The target is a GntR family transcriptional regulator from Alphaproteobacteria.

Target sequence: MNTQRRTAGKESKQSSRARNVAEDLTRAIHEHRLGPGMKLSEDEVGEIFGVSRTIVRTALQALAHDQLVTIEPHRGAFVAHPSIREAREVFEARALLEPRTANSAAVRATGADVAILQDHIDAEHAALAEGRTGQALRLSGQFHIEIARIADQSTIAEFIGQLVSRSSLVIALYWKRRTALCESHAHDALVKAIADHDPERAEELMKGHLLDLLSSLDLQEGPRAPKSLKEALKGQ

Starting binder: EEITVEFYQGAFLKYLRLTKGEYEVNLEQIGKEVTAWVLHNDKTIYIKTIKLEKAAKNEEEMKEVALKALEKGKKLEKAANQ

Every structure and binding outcome described here was predicted by computer, not measured.

Round 1 made the mutations Y15R and L27T in the starting binder, and predicted affinity fell sharply. Binder Y15 had rested against target L211 and L214, while binder L27 only grazed target L211. The variant could not be placed reliably. A charged arginine plausibly suited those leucines poorly, but either mutation could have done the damage.

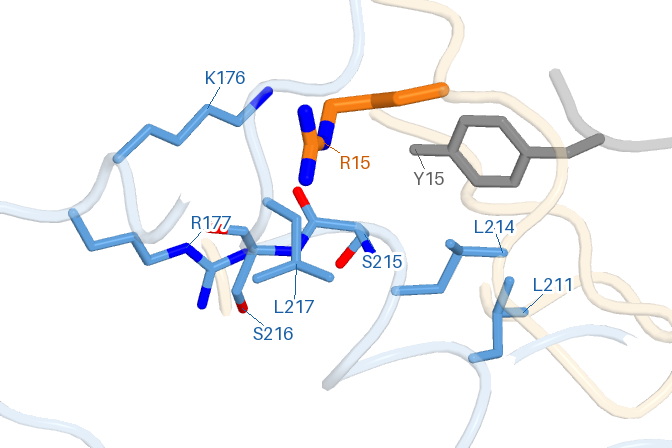
Y15R laid onto the earlier pose near target L211 and L214, with the old side chain gray, the new one orange and target residues blue. Throughout, dashed lines are the polar contacts of just the one model drawn; the text counts only contacts that most of the models share.

Round 2 tried E6F on the starting binder, still the working design, and was predicted to be strongly deleterious. The glutamate had lain against target Q220 and hydrogen-bonded to it. Phenylalanine's side chain cannot make that bond, which may have mattered, though there was no trustworthy pose to inspect.

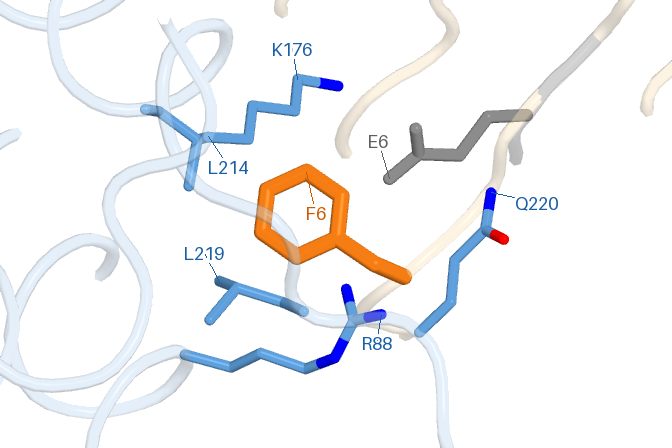
E6F overlaid on the earlier pose, with target R88, L219 and Q220.

In round 3, L27V was expected to reduce affinity. The leucine had hardly met target L211, yet shortening it left the binding mode uncertain. Target contacts did not explain this, so perhaps the side chain supported the binder's own fold.

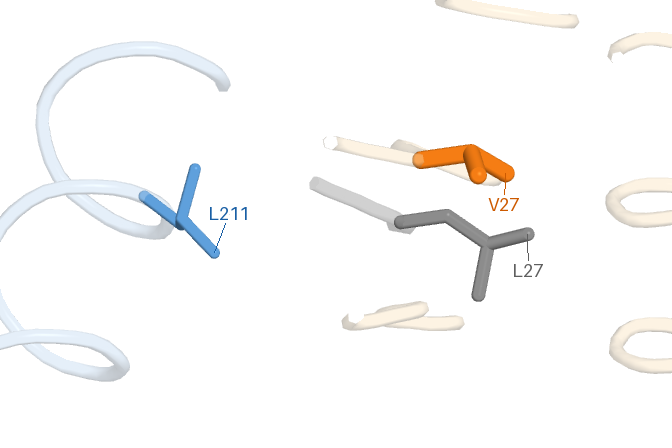
L27V beside target L211.

Round 4 combined L13S and E28L, and the variant was predicted to bind much more tightly. Binder L13, in a loop, had pressed against target E92 and hydrogen-bonded to it through the backbone. Serine kept both interactions and added a hydrogen bond from its hydroxyl. On the binder's third strand, E28 had sat against target L211, whereas leucine only brushed target A95, L211 and L214. The extra bond and the removal of a charge from a hydrophobic patch could each have helped. Both mutations entered the working design.

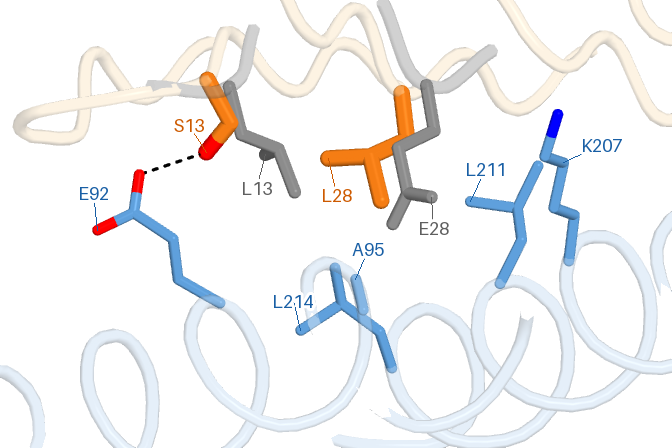
L13S and E28L with target E92, A95, L211 and L214.

Round 5 paired G10N with E24W, which the calculation strongly disfavored. Binder G10 had skimmed target E92. Binder E24, originally salt-bridged to target R177, had no stable partner in the working design. No dependable pose emerged and the cause stayed unclear, although replacing a loop glycine can strain a turn.

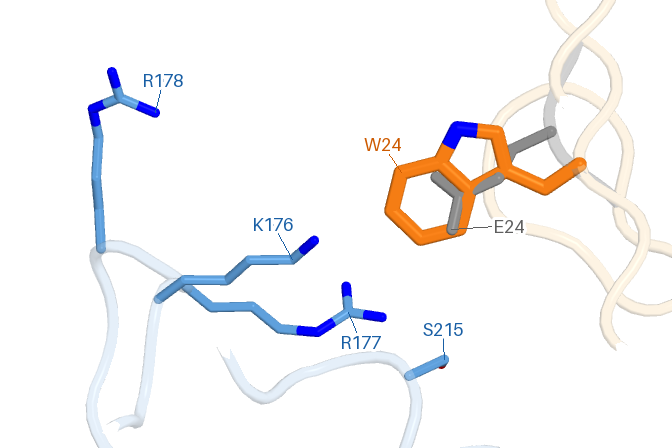
E24W near target K176, R177 and R178.

With Y8S in round 6, predicted affinity decreased. Serine still contacted target R88, as tyrosine had, but a salt bridge that binder E6 now made to that arginine disappeared. The broad ring may have helped hold the arginine in position, so that trimming it cost a neighbor its interaction.

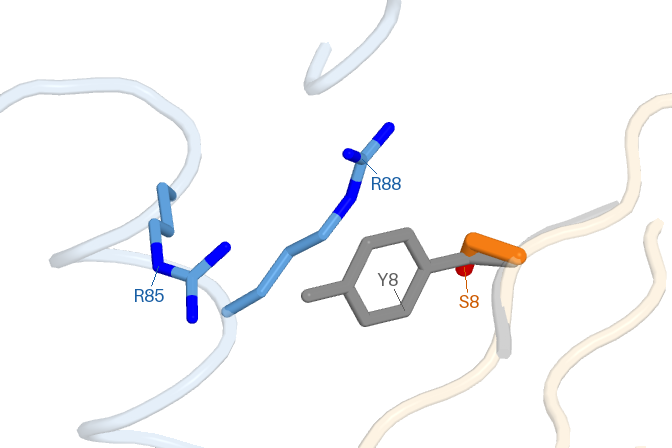
Y8S with target R85 and R88.

Round 7 introduced L27I and D42P, a pair predicted to be deleterious. Isoleucine touched target L211 as lightly as leucine had, and neither residue at binder position 42 engaged the target steadily. Proline can disrupt a strand's hydrogen bonding, but the contacts offered no explanation.

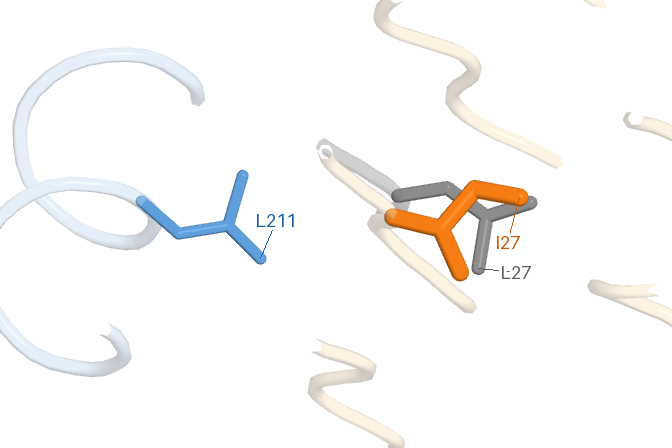
L27I next to target L211.

In round 8, the L27Y variant was predicted to bind far more weakly. Tyrosine also made only glancing contact with target L211. Elsewhere, binder L28 settled against that leucine, and binder T49 lost a side-chain hydrogen bond to target E204. The bulkier ring may have shifted how the sheet sat on the target.

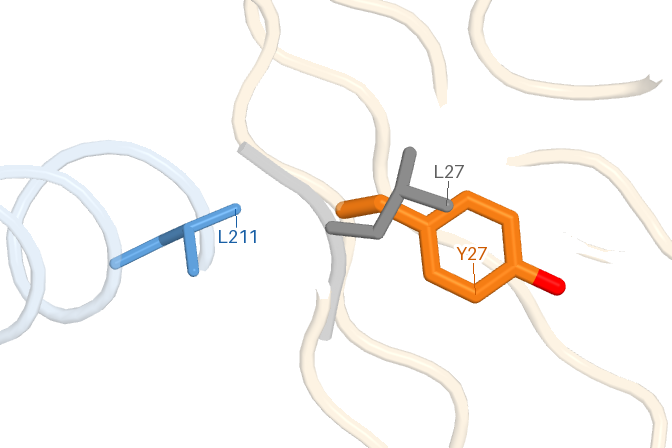
L27Y alongside target L211.

Round 9 tested L27I alone, and the calculation disfavored it. The faint contact with target L211 was unchanged, and evidently isoleucine carried a cost even without D42P. Since smaller, larger and differently branched replacements had all fared worse, leucine's shape probably mattered within the binder itself.

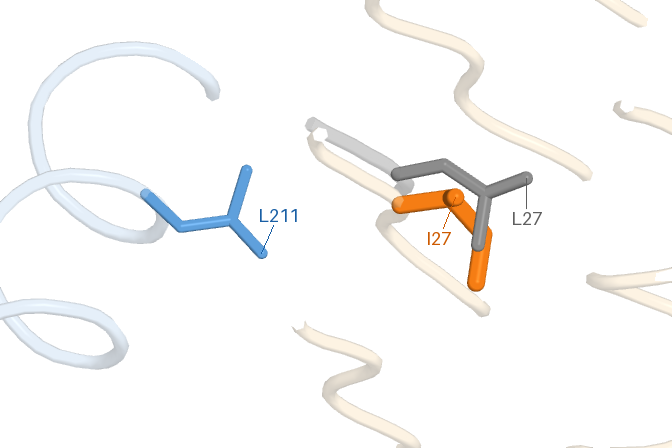
L27I shown with target L211.

The mutation in round 10, I47M, was expected to enhance affinity. Both side chains, on the binder's fifth strand, lay against target G208. A helical glycine leaves a shallow hollow that flexible methionine may fill better than branched isoleucine, though no new contact confirmed this. M47 was carried forward.

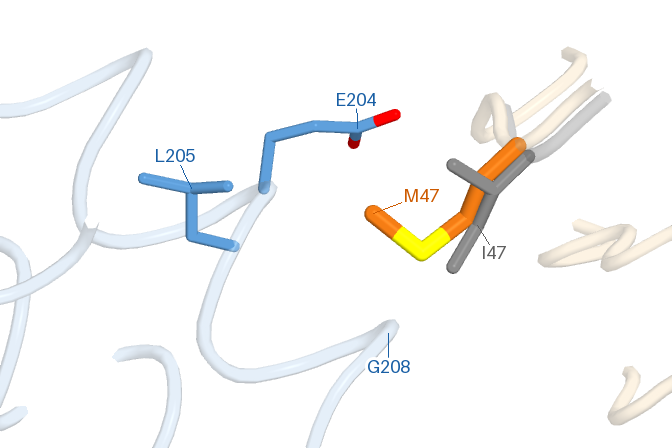
I47M near target E204, L205 and G208.

Round 11 brought L27K together with M47A, and predicted affinity dropped steeply. The variant had no well-defined placement on the target. Alanine was probably too short to cover target G208 as methionine had, and lysine put a charge at an already sensitive binder position. Their effects could not be separated.

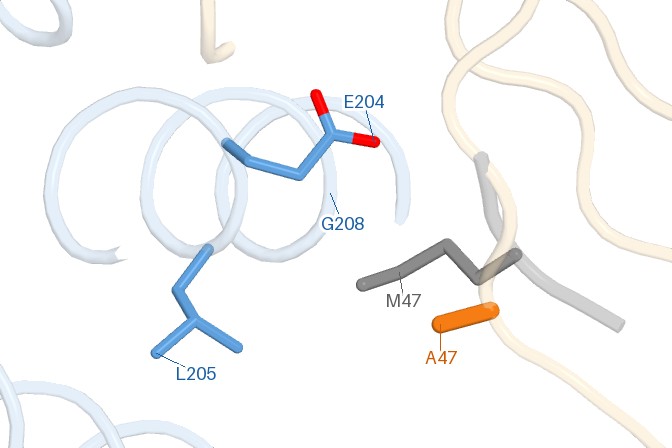
M47A superimposed on the earlier pose, with target E204, L205 and G208.

T35Q, in round 12, was predicted to be highly deleterious. The threonine had nestled against target K207 and L211. Glutamine kept only the lysine contact, and binder M47 came away from target G208. A compact side chain here seemed to let the sheet lie close to the target helix.

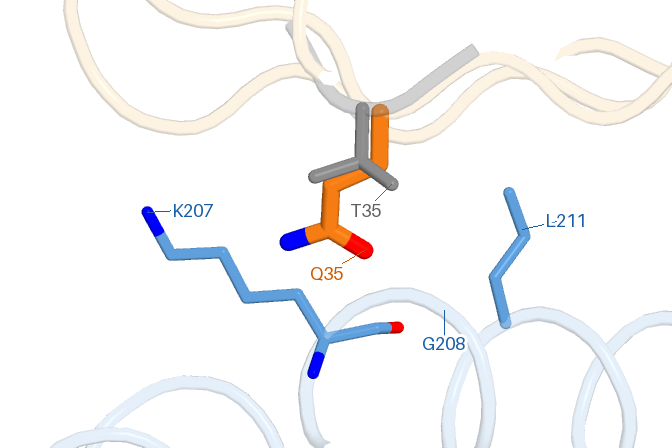
T35Q with target K207, G208 and L211.

Round 13 made Y15S, which was expected to reduce affinity. The ring's contacts with target L211 and L214 gave way to a faint touch on target R88, and binder E6 lost its salt bridge to that arginine. Binder W37 picked up target L211, apparently too little to make up for the missing ring.

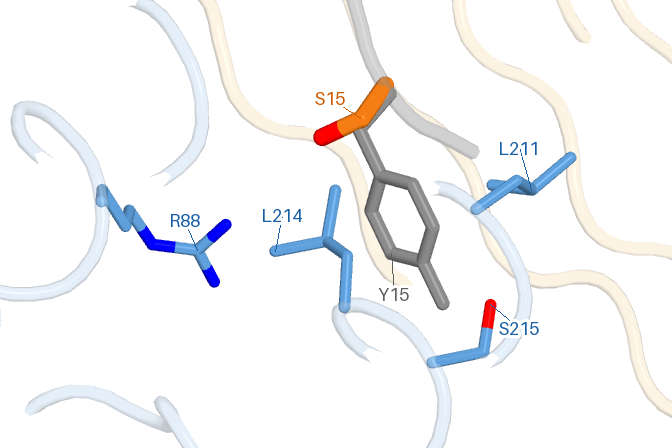
Y15S among target R88, L211 and L214.

In round 14, W37Q was predicted to be beneficial. Tryptophan had leaned on target D212 and S215, whereas glutamine hydrogen-bonded to both and also lay against target L211. Binder L39 and D42 gained contacts with target R177 as well. An amide likely matched this polar spot better than a large ring, and Q37 joined the working design.

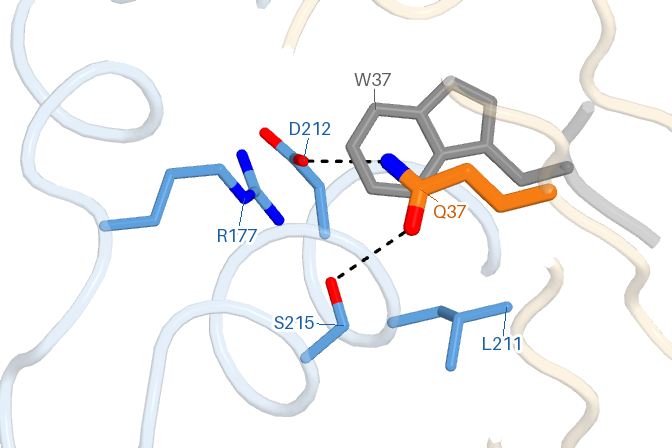
W37Q with target R177, L211, D212 and S215.

Round 15 combined E6Y and Y8D, leaving predicted affinity about the same. Binder position 6 gave up its salt bridge to target R88, but the tyrosine stayed against target Q220 and hydrogen-bonded to the backbone of target L219. Binder D8 took over the salt bridge, and binder S13 gained a hydrogen bond to the same arginine. The mutations seemed to compensate for each other, and neither was kept.

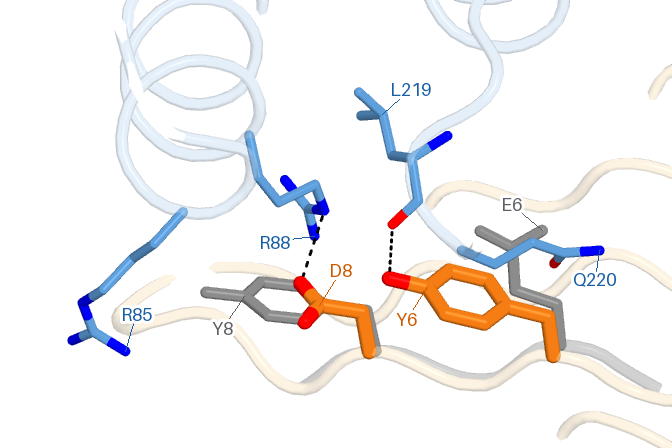
E6Y and Y8D near target R88, L219 and Q220.

L28S, in round 16, was predicted to be neutral and was not adopted. Leucine had grazed target A95 and L211, serine grazed only the latter, and binder Q37 lost its contact with target L211. This suggested that leucine's hydrophobic bulk had contributed little to the gain in round 4.

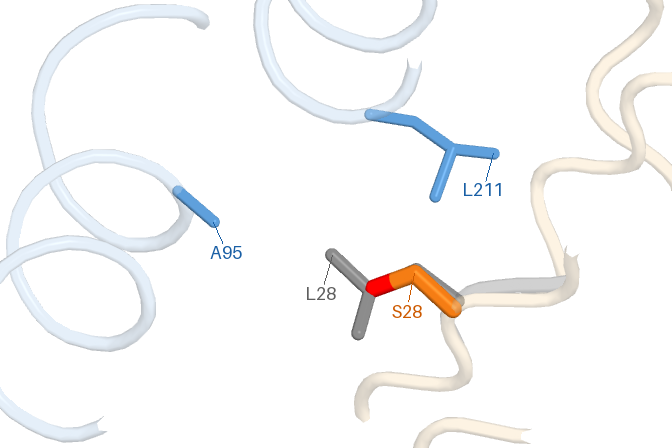
L28S beside target A95 and L211.

Round 17 tried T49W, which the calculation neither favored nor disfavored. Threonine had hydrogen-bonded to target E204 through both backbone and side chain. Tryptophan simply rested on that glutamate, while binder Q37 slipped off target L211. Added surface may have offset the lost bonds, and T49 stayed.

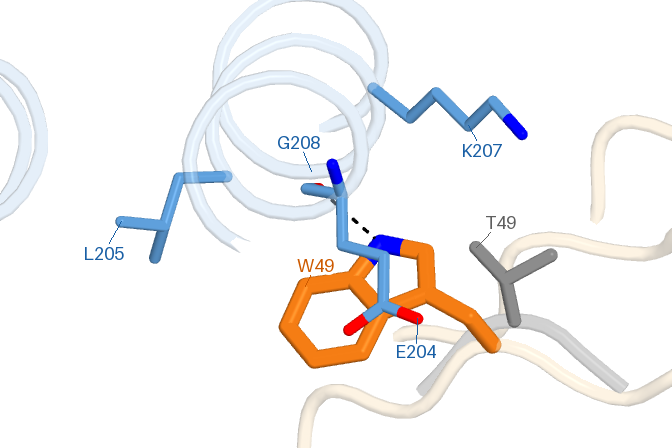
T49W with target E204, K207 and G208.

In round 18, a variant with Y15F and K43G was predicted to bind about as tightly as the working design. Phenylalanine preserved the contacts with target L211 and L214, suggesting that the ring mattered more than the hydroxyl. Glycine gave up only the lysine's marginal touch on target E183. Neither mutation was carried forward.

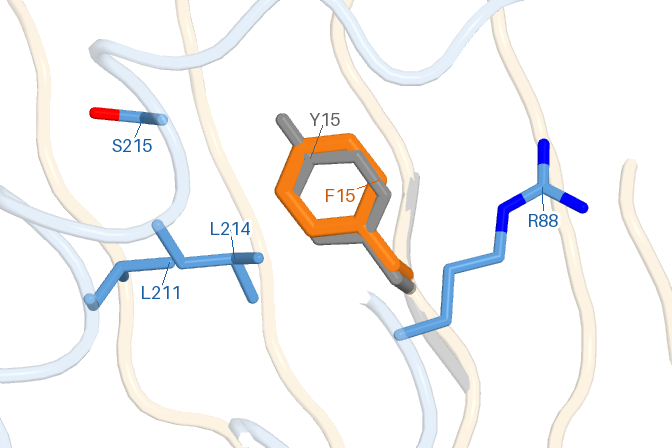
Y15F near target L211, L214 and S215.

The best design overall carried L13S, E28L, W37Q and I47M. It had a confidently modelled interface and was predicted to bind far more tightly than the starting binder.

Final binder: EEITVEFYQGAFSKYLRLTKGEYEVNLLQIGKEVTAQVLHNDKTIYMKTIKLEKAAKNEEEMKEVALKALEKGKKLEKAANQ

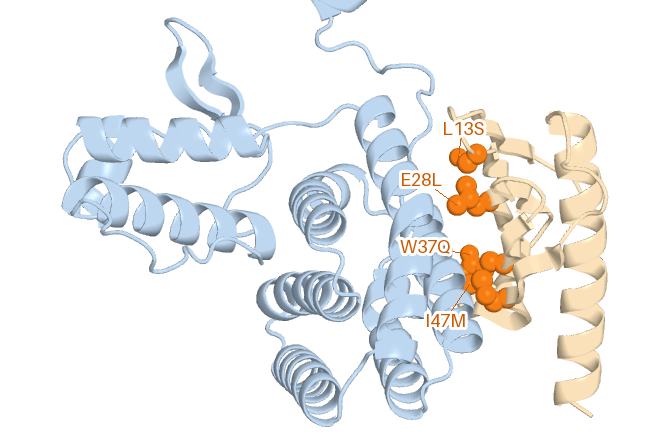
The whole final complex, with the target pale blue, the binder pale orange and the side chains changed by L13S, E28L, W37Q and I47M as orange spheres.

Against this target, the predictions favored a sheet that covered the hydrophobic helical surface and paired with the polar residues around it. On the binder, that meant an aromatic ring at position 15 over target L211 and L214, compact threonine at 35 against target K207 and L211, and methionine at 47 over target G208. Binder F12 and I30 covered target L96, and binder E33 paired with target K207, though these were never varied.

For the polar contacts, the predictions favored glutamine at binder position 37, facing target D212 and S215, and the backbone of binder loop 11 to 13 bonded to target E92. Serine at 13 reinforced that grip, although it was only tested together with E28L. Binder positions 6 and 8 did comparably with an acid and a tyrosine in either order, the acid pairing with target R88. Binder positions 28, 43 and 49 appeared more forgiving.

The calculations argued against replacing binder L27 despite its slight target contact, shrinking binder Y8 or Y15 to serine, placing phenylalanine at 6, or lengthening 35 to glutamine.